# Nanobody design review: a Microbulbifer glycosyl transferase family 28 C-terminal domain-containing protein

Target sequence: MSLIFLTTGTRAPFDRLVRIVDHWAEKNPGVQIVAQIGTGRYRPRHIEATRFLCRGDYQVLARDCRLMIAHAGMGSVLSALEHGKPLVMMPRNDLHGECTNDHQFGTARRISGLPGVYTVHNAAQLIQRLDNHHELRAPDQMQASPRQLELAQFIMGFIKQLPQYESLEN

Starting nanobody, numbered sequentially along the chain as the target is: QVQLVESGGGLVQAEGSLRLSCLVSGDTIDSATMGWYRQAPGKQREFVARILVSDILDYADSVRGRFTISKDNSKKTLYLQMGSLQPEDTAVYYCRLNRDRQYWGQGTQVTVSS

Predicted complex (target, then binder):
Amino acid sequence: MSLIFLTTGTRAPFDRLVRIVDHWAEKNPGVQIVAQIGTGRYRPRHIEATRFLCRGDYQVLARDCRLMIAHAGMGSVLSALEHGKPLVMMPRNDLHGECTNDHQFGTARRISGLPGVYTVHNAAQLIQRLDNHHELRAPDQMQASPRQLELAQFIMGFIKQLPQYESLEN
Amino acid sequence: QVQLVESGGGLVQAEGSLRLSCLVSGDTIDSATMGWYRQAPGKQREFVARILVSDILDYADSVRGRFTISKDNSKKTLYLQMGSLQPEDTAVYYCRLNRDRQYWGQGTQVTVSS
């Protein structure tokens, strides 16, 4: 039984992402999905959703999952890299009334080149990645360029030196 | 094939305690999400507590701090320890197992008198 961990972070709702994944889960009942949905108003019917996860539970899910699905947040990227998990990432978009903070576009651009990160922008792209989720490669399973590996290591080393590293994951 | 049987319900006074049990037959519970839901008369079924497949515990806000969920894999049993019970906790309590599909028990009545 495959476990997928979905997180929208804790700062802003992302009902569009949660709704797409919940609909996909209806058609894929053999996959267990655990979701942190924050302040989202959509109530999923087919995935196991909670609003907030404590730091320890977040880390257990990141460690035990086959695949992470997340908003474009640095904490989610760091967690996926740390635990060697493929990450399907969807940036929030102002055209859908989603809140954009100071780091959204810059974060998405900087992290889309990282090994094991698969950026999607709409339902069709997300569903395609989920339908083929067994083919998504972890960062250590990819033939990343030396520059991609150096970037990933630099980002992980720099961020892990910050006292607030654990808070960035939420 | 898979069957869930709840027990432990009954009548209790406010501030009292009860422990519910859910025995699973026909499968293991090691790799499944299990939980408790409840339905009061005239209301929709609502989430109470669950243990996710990674052993993460999740509680509805209305019961956090008063209820404790646990399981015993060797006995194939899920438990709900309910403390500080209030009349608003009166409901039929259902056990749920979610693995390859959702399985539900028949429910056990909990009645909290004032």

All structures and binding effects described here come from computation, not from measurement.

## The target's helix and strands

Bearing the I56V edit, the binder is predicted to bind far less strongly than the starting design. Ile56, in the binder's CDR2, rests against Asp57, Val60 and Leu61 on a target helix, and with valine the complex cannot be modeled reliably. Valine keeps the branching but is one carbon shorter, which suggests that this largely hydrophobic patch needs isoleucine's full reach.

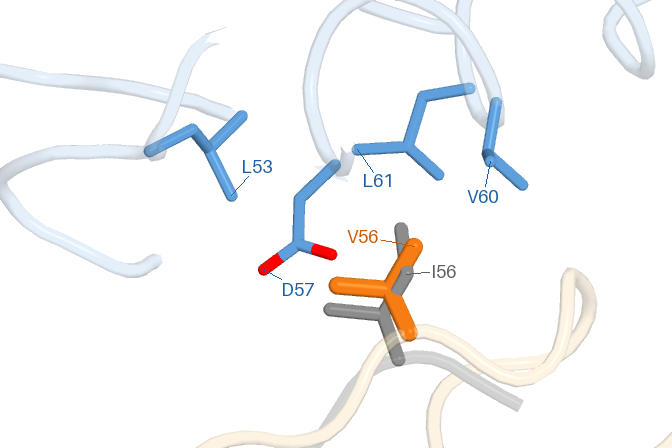
I56V beside target Asp57, Val60 and Leu61, with the old side chain gray, the new one orange and the target's residues blue. Here and below, any dashes link polar atoms that lie close in one sampled model; some don't hold up in repeat predictions, and the text doesn't count them.

The modeled complex suggests that R96S, also made on the starting design, greatly loosens binding. Arg96, in the binder's CDR3, forms a salt bridge with Glu48 on a target strand. Serine is short and neutral, so it cannot supply that pairing, which probably explains why the variant finds no dependable binding position.

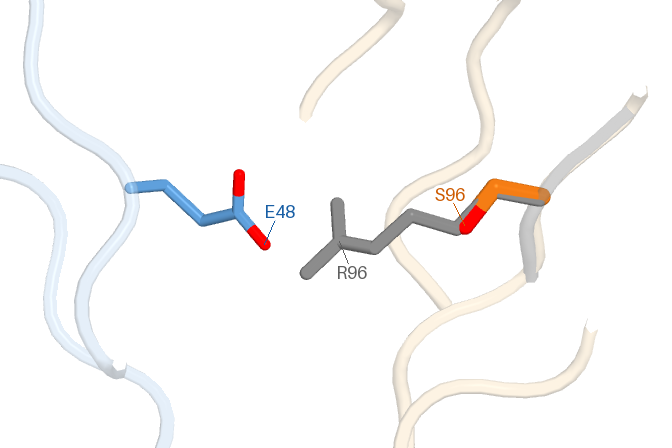
R96S near target Glu48, with the variant laid onto the earlier design's pose.

For L52F, the prediction is roughly affinity-neutral. Leu52 in CDR2 lies against target Val34 and Glu48, and phenylalanine keeps both contacts while extending to Thr50. Elsewhere, binder Ser54 loses its hydrogen bond to target Asp64. The ring evidently fits, but the gain and the loss may cancel, and leucine stays.

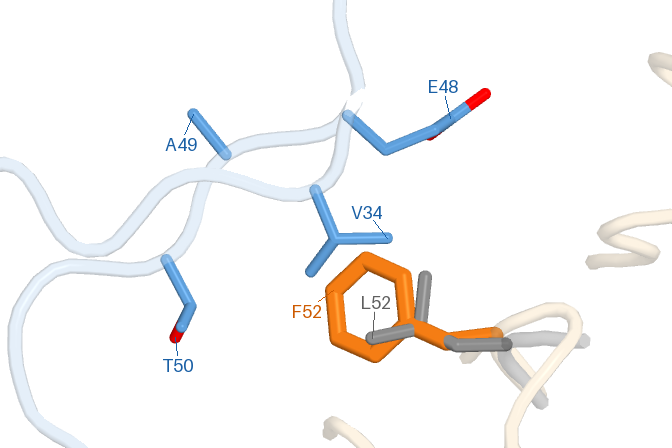
L52F among target Val34, Glu48, Ala49 and Thr50.

With I56R, the binder is expected to hold the target much less strongly. The contacts of Ile56 with the target helix give way to an uncertain pose. Arginine could in principle pair with target Asp57, but a long, charged side chain seems a poor match for Val60 and Leu61. Together with the valine result, this points to a need for both the right size and nonpolar character.

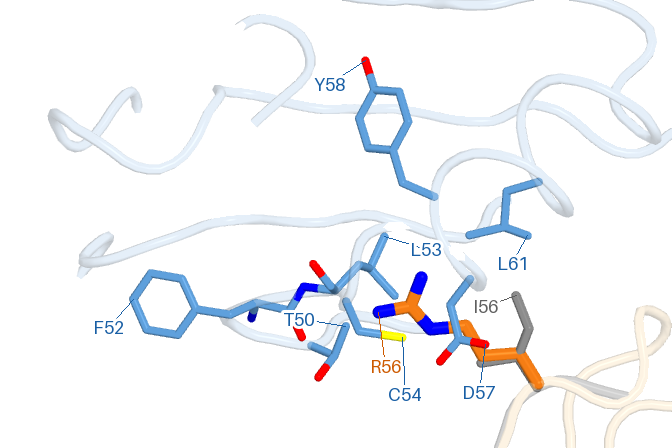
I56R laid onto the earlier design's pose, near target Leu53, Asp57 and Leu61.

Modeling suggests that L52I loosens binding relative to the starting design. Leucine's fit against target Val34 and Glu48 has no trustworthy counterpart in the variant. The two side chains have the same size, so shape is the likely cause: isoleucine branches right beside the backbone, whereas leucine and the tolerated phenylalanine carry their bulk one carbon farther out.

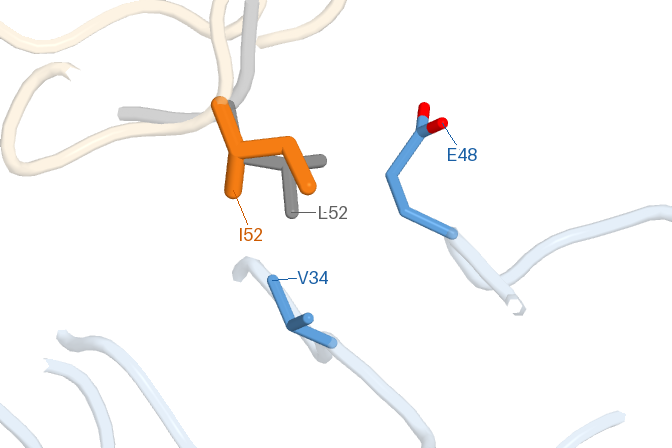
L52I next to target Val34 and Glu48.

## CDR3 and the target's loops

Q102D comes out as strongly affinity-reducing in the prediction. Gln102 in CDR3 only grazes Arg45 on a target loop, yet aspartate leaves the placement of the whole binder in doubt. An acid near an arginine might look favorable, and the faint original contact does not explain so large a loss.

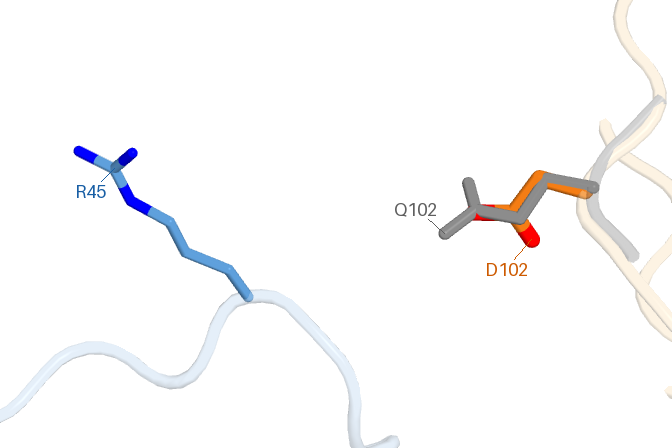
Q102D near target Arg45, shown on the earlier design's pose.

Carrying R99F, the binder is predicted to bind less strongly. Arg99 in CDR3 makes only glancing contact with target Pro29 and Gln32, and the phenylalanine variant has no well-defined pose. A rigid, nonpolar ring may suit this lightly engaged position less well than a flexible, charged chain, though the contacts do not settle the matter.

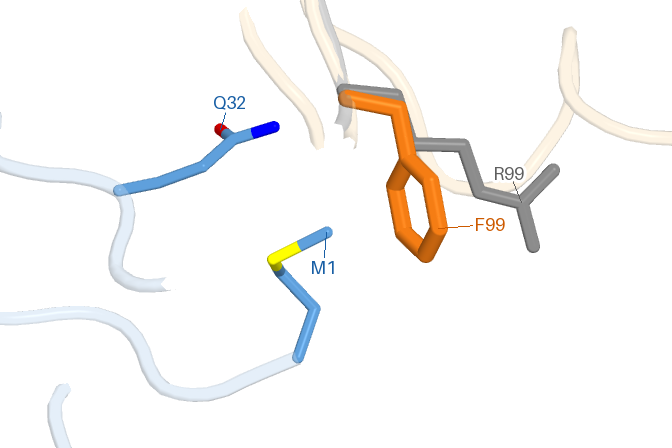
R99F overlaid on the earlier design's pose, with target Met1 and Gln32.

The modeled complex suggests that D100G tightens binding compared with the starting design. Asp100 in CDR3 just brushes target Pro29, and glycine makes similarly light contact with Pro29, Val31 and Gln32. The clearer changes lie elsewhere: binder Val53 now meets target Met1, and binder Gln102 gains a hydrogen bond to the backbone of target Arg45. Removing a charged side chain and freeing the backbone may let the loop settle more comfortably. This variant becomes the best design so far.

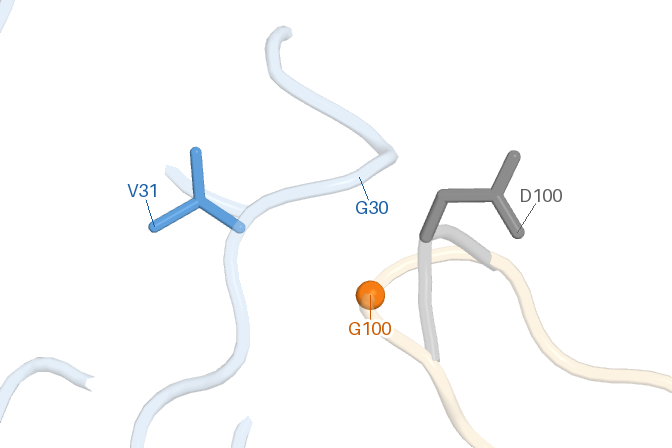
D100G near target Gly30 and Val31, with the old binder laid onto the new pose.

## Around target Glu48 and Gln32

Added to the D100G design, L52A is predicted to be sharply affinity-reducing. In that design binder Leu52 leans on target Glu48, while the alanine variant cannot be placed with any certainty. A lone methyl group probably leaves a gap where leucine or phenylalanine would cover the target's strand.

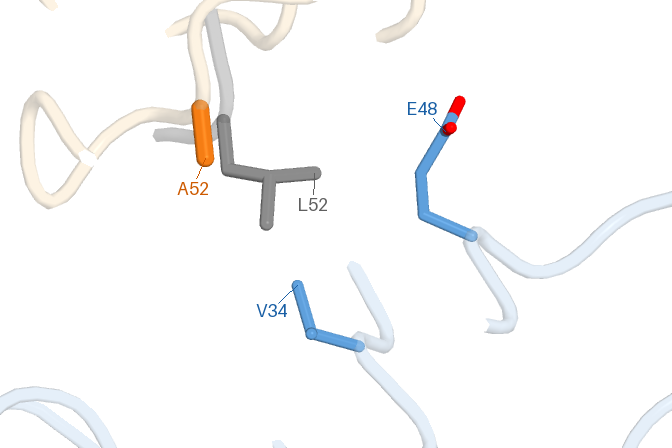
L52A by target Val34 and Glu48, shown on the earlier design's pose.

Bearing T33P+R50F, the binder is expected to bind far less strongly than the best design so far. Thr33 in CDR1 sits against target Glu48, while Arg50 in CDR2 forms a salt bridge with Glu48 and a hydrogen bond to the backbone of target Ala49. No reliable complex emerges for the variant. Phenylalanine can make neither of arginine's polar bonds, and proline constrains the CDR1 backbone, but the loss cannot be assigned to either edit alone.

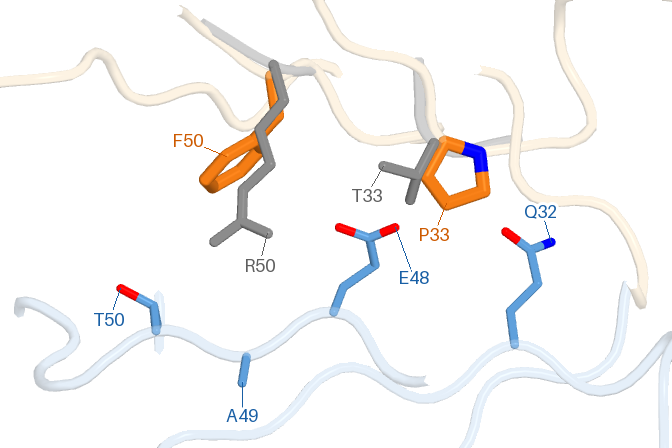
T33P+R50F laid onto the earlier design's pose, with target Gln32, Glu48, Ala49 and Thr50.

Modeling indicates that R99K leaves binding about where it is in the best design so far. Binder Arg99 here skims target Gly30, Val31 and Gln32, and lysine skims Met1, Pro29 and Gln32. Both are long, flexible and positively charged, which may be why this swap is tolerated when phenylalanine is not. Arginine is retained.

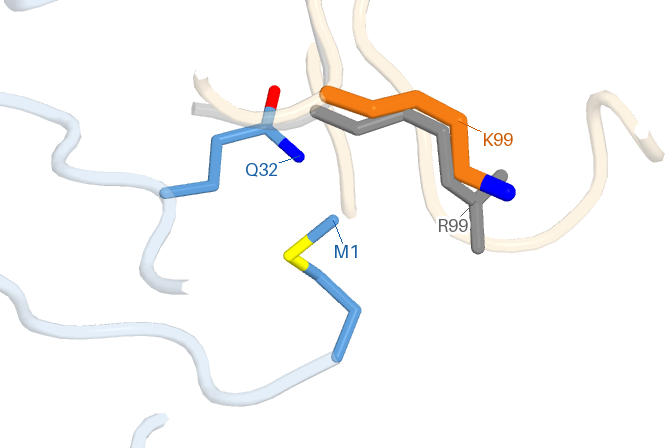
R99K alongside target Met1 and Gln32.

The predicted effect of A32V+N98R is affinity-enhancing. At binder position 32, in CDR1, valine touches target Gln32 as lightly as alanine does. In CDR3, Asn98 offers a hydrogen bond to target Glu48, whereas Arg98 forms a salt bridge with it, lies against His46 and Glu48, and hydrogen-bonds to the backbone of Arg45. The binder meanwhile gives up the Val53 contact with target Met1 and the Gln102 bond to target Arg45.

Arginine's reach and charge offer a plausible explanation, but neither edit is tested alone, so the gain belongs to the pair. Both join D100G in the best design so far.

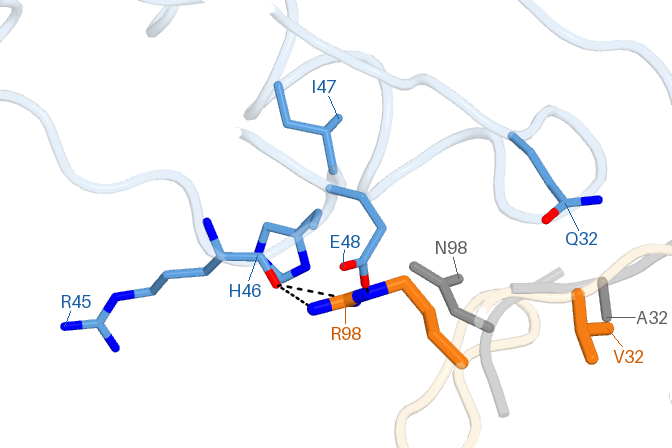
A32V+N98R with target Gln32, Arg45, His46, Ile47 and Glu48.

With R50H, the binder is predicted to bind much less strongly than that updated design. Arg50's salt bridge to target Glu48 and its hydrogen bond to the Ala49 backbone both disappear, and histidine makes only marginal contact with target Ala49 and Thr50. A new hydrogen bond from binder Asp58 to target Thr50 does not make up the difference. Histidine is shorter and usually uncharged, so, like the earlier phenylalanine, it probably cannot do arginine's job, even with Arg96 and Arg98 present.

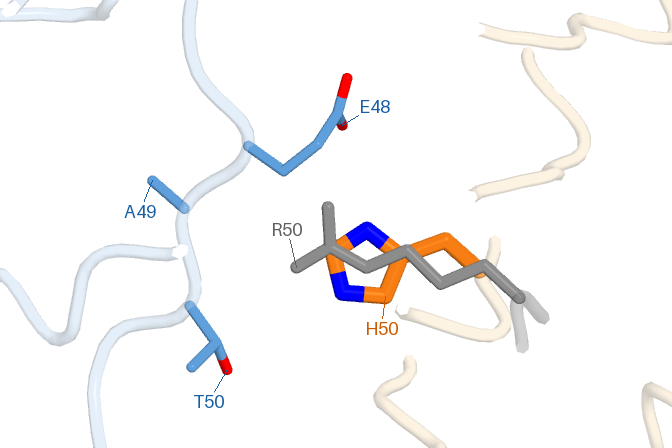
R50H facing target Glu48, Ala49 and Thr50.

## CDR1 and CDR2 along the target's strands

The modeled complex suggests that V53P tightens binding relative to the best design so far. Val53 in CDR2 contacts target Leu3, and proline keeps that contact while also reaching target Val34. Its compact, nonpolar ring suits these hydrophobic strand residues, and it may also hold the loop in a favorable shape. The edit is carried forward with A32V+N98R+D100G.

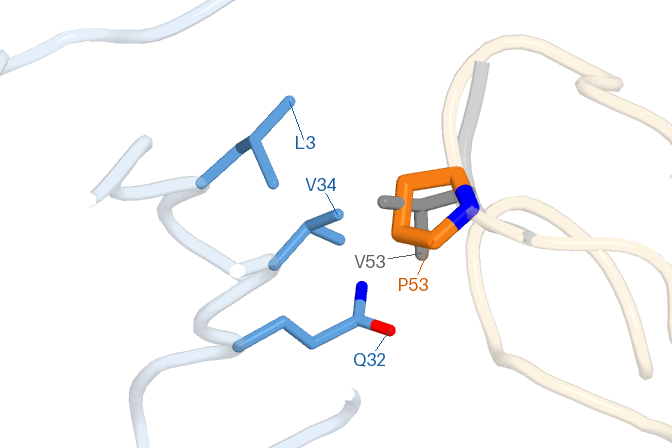
V53P against target Leu3, Gln32 and Val34.

On this new background, L52P is predicted to be severely affinity-reducing. Binder Leu52 rests on target Glu48, and with proline the binding position becomes unclear. Like alanine, proline lacks the outward bulk of leucine and phenylalanine, and placing it directly before Pro53 may also distort CDR2. A residue that helps at one position need not suit its neighbor.

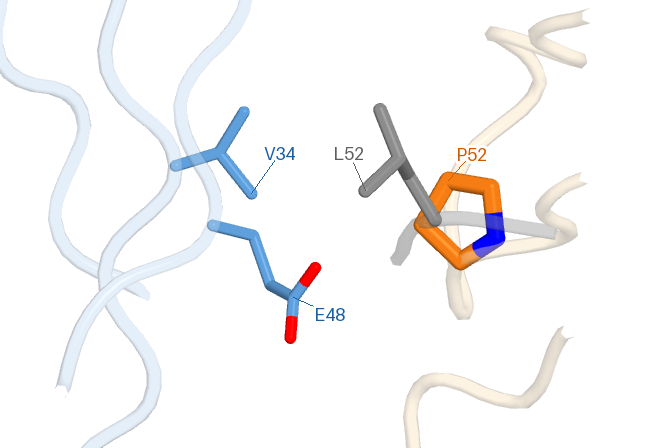
L52P near target Val34 and Glu48, overlaid on the earlier design's pose.

Bearing T33D, the binder is expected to bind far less strongly than the best design so far. Binder Thr33 lies against target Glu48, and the aspartate variant yields no convincing complex. The edit would put one negative charge beside another, which probably causes repulsion and may disturb the binder arginines gathered around Glu48.

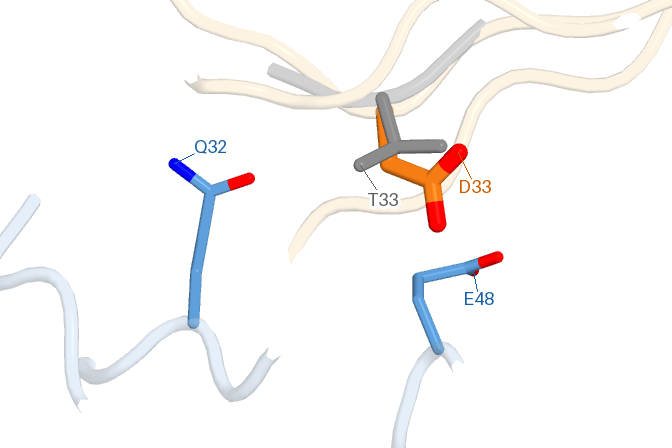
T33D shown on the earlier design's pose, next to target Gln32 and Glu48.

Modeling suggests that S31N makes essentially no difference to binding. Ser31 in CDR1 hydrogen-bonds to target Gln32 through its own backbone, and asparagine does the same. A bond made by the main chain can survive a change of side chain, which likely explains the tolerance. Serine stays.

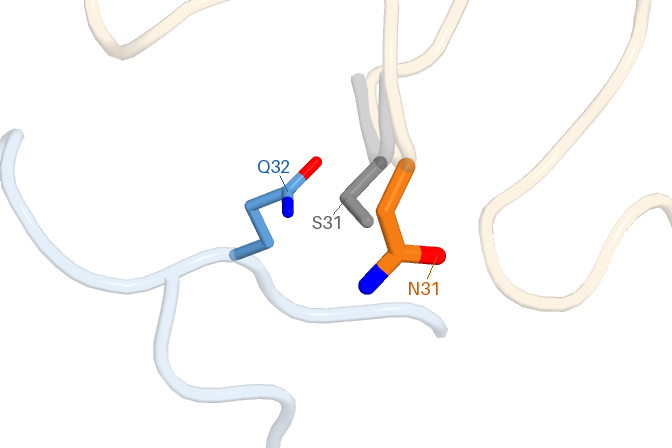
S31N beside target Gln32.

## The interface as a whole

The best design overall carries A32V+V53P+N98R+D100G. It is predicted to bind far more strongly than the starting nanobody, and its interface is modeled with confidence.

Final sequence: QVQLVESGGGLVQAEGSLRLSCLVSGDTIDSVTMGWYRQAPGKQREFVARILPSDILDYADSVRGRFTISKDNSKKTLYLQMGSLQPEDTAVYYCRLRRGRQYWGQGTQVTVSS

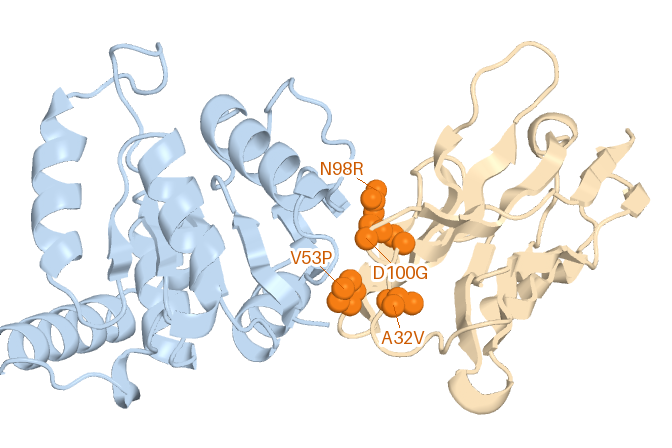
The whole final complex, with the target pale blue, the binder pale orange and the side chains that differ from the start as orange spheres.

The predictions favor a binder that surrounds target Glu48 with long, positively charged side chains. Binder Arg50, Arg96 and Arg98 all form salt bridges with it, and Arg50 and Arg98 also bond to the target backbone at Ala49 and Arg45, respectively. Replacing Arg50 with histidine or Arg96 with serine is heavily penalized, while the support for Arg98 comes paired with Val32. Next to Glu48, binder position 33 does well with a small, neutral threonine and badly with aspartate.

In CDR2, the models favor closely fitted nonpolar side chains: Ile56 against the target helix at Val60 and Leu61, Pro53 on target Leu3 and Val34, and leucine or phenylalanine at position 52 over target Glu48. Valine and arginine are disfavored at 56, as are isoleucine, alanine and proline at 52. Hydrogen bonds from binder Ser54 to target Asp64 and from the backbone of binder residue 31 to target Gln32 complete the interface.

Lightly engaged CDR3 positions matter too. The predictions prefer glycine to aspartate at binder position 100, glutamine to aspartate at 102, and arginine or lysine to phenylalanine at 99, where the final arginine rests on target Met1. Across positions 33, 100 and 102, they favor keeping aspartate off this face of the binder.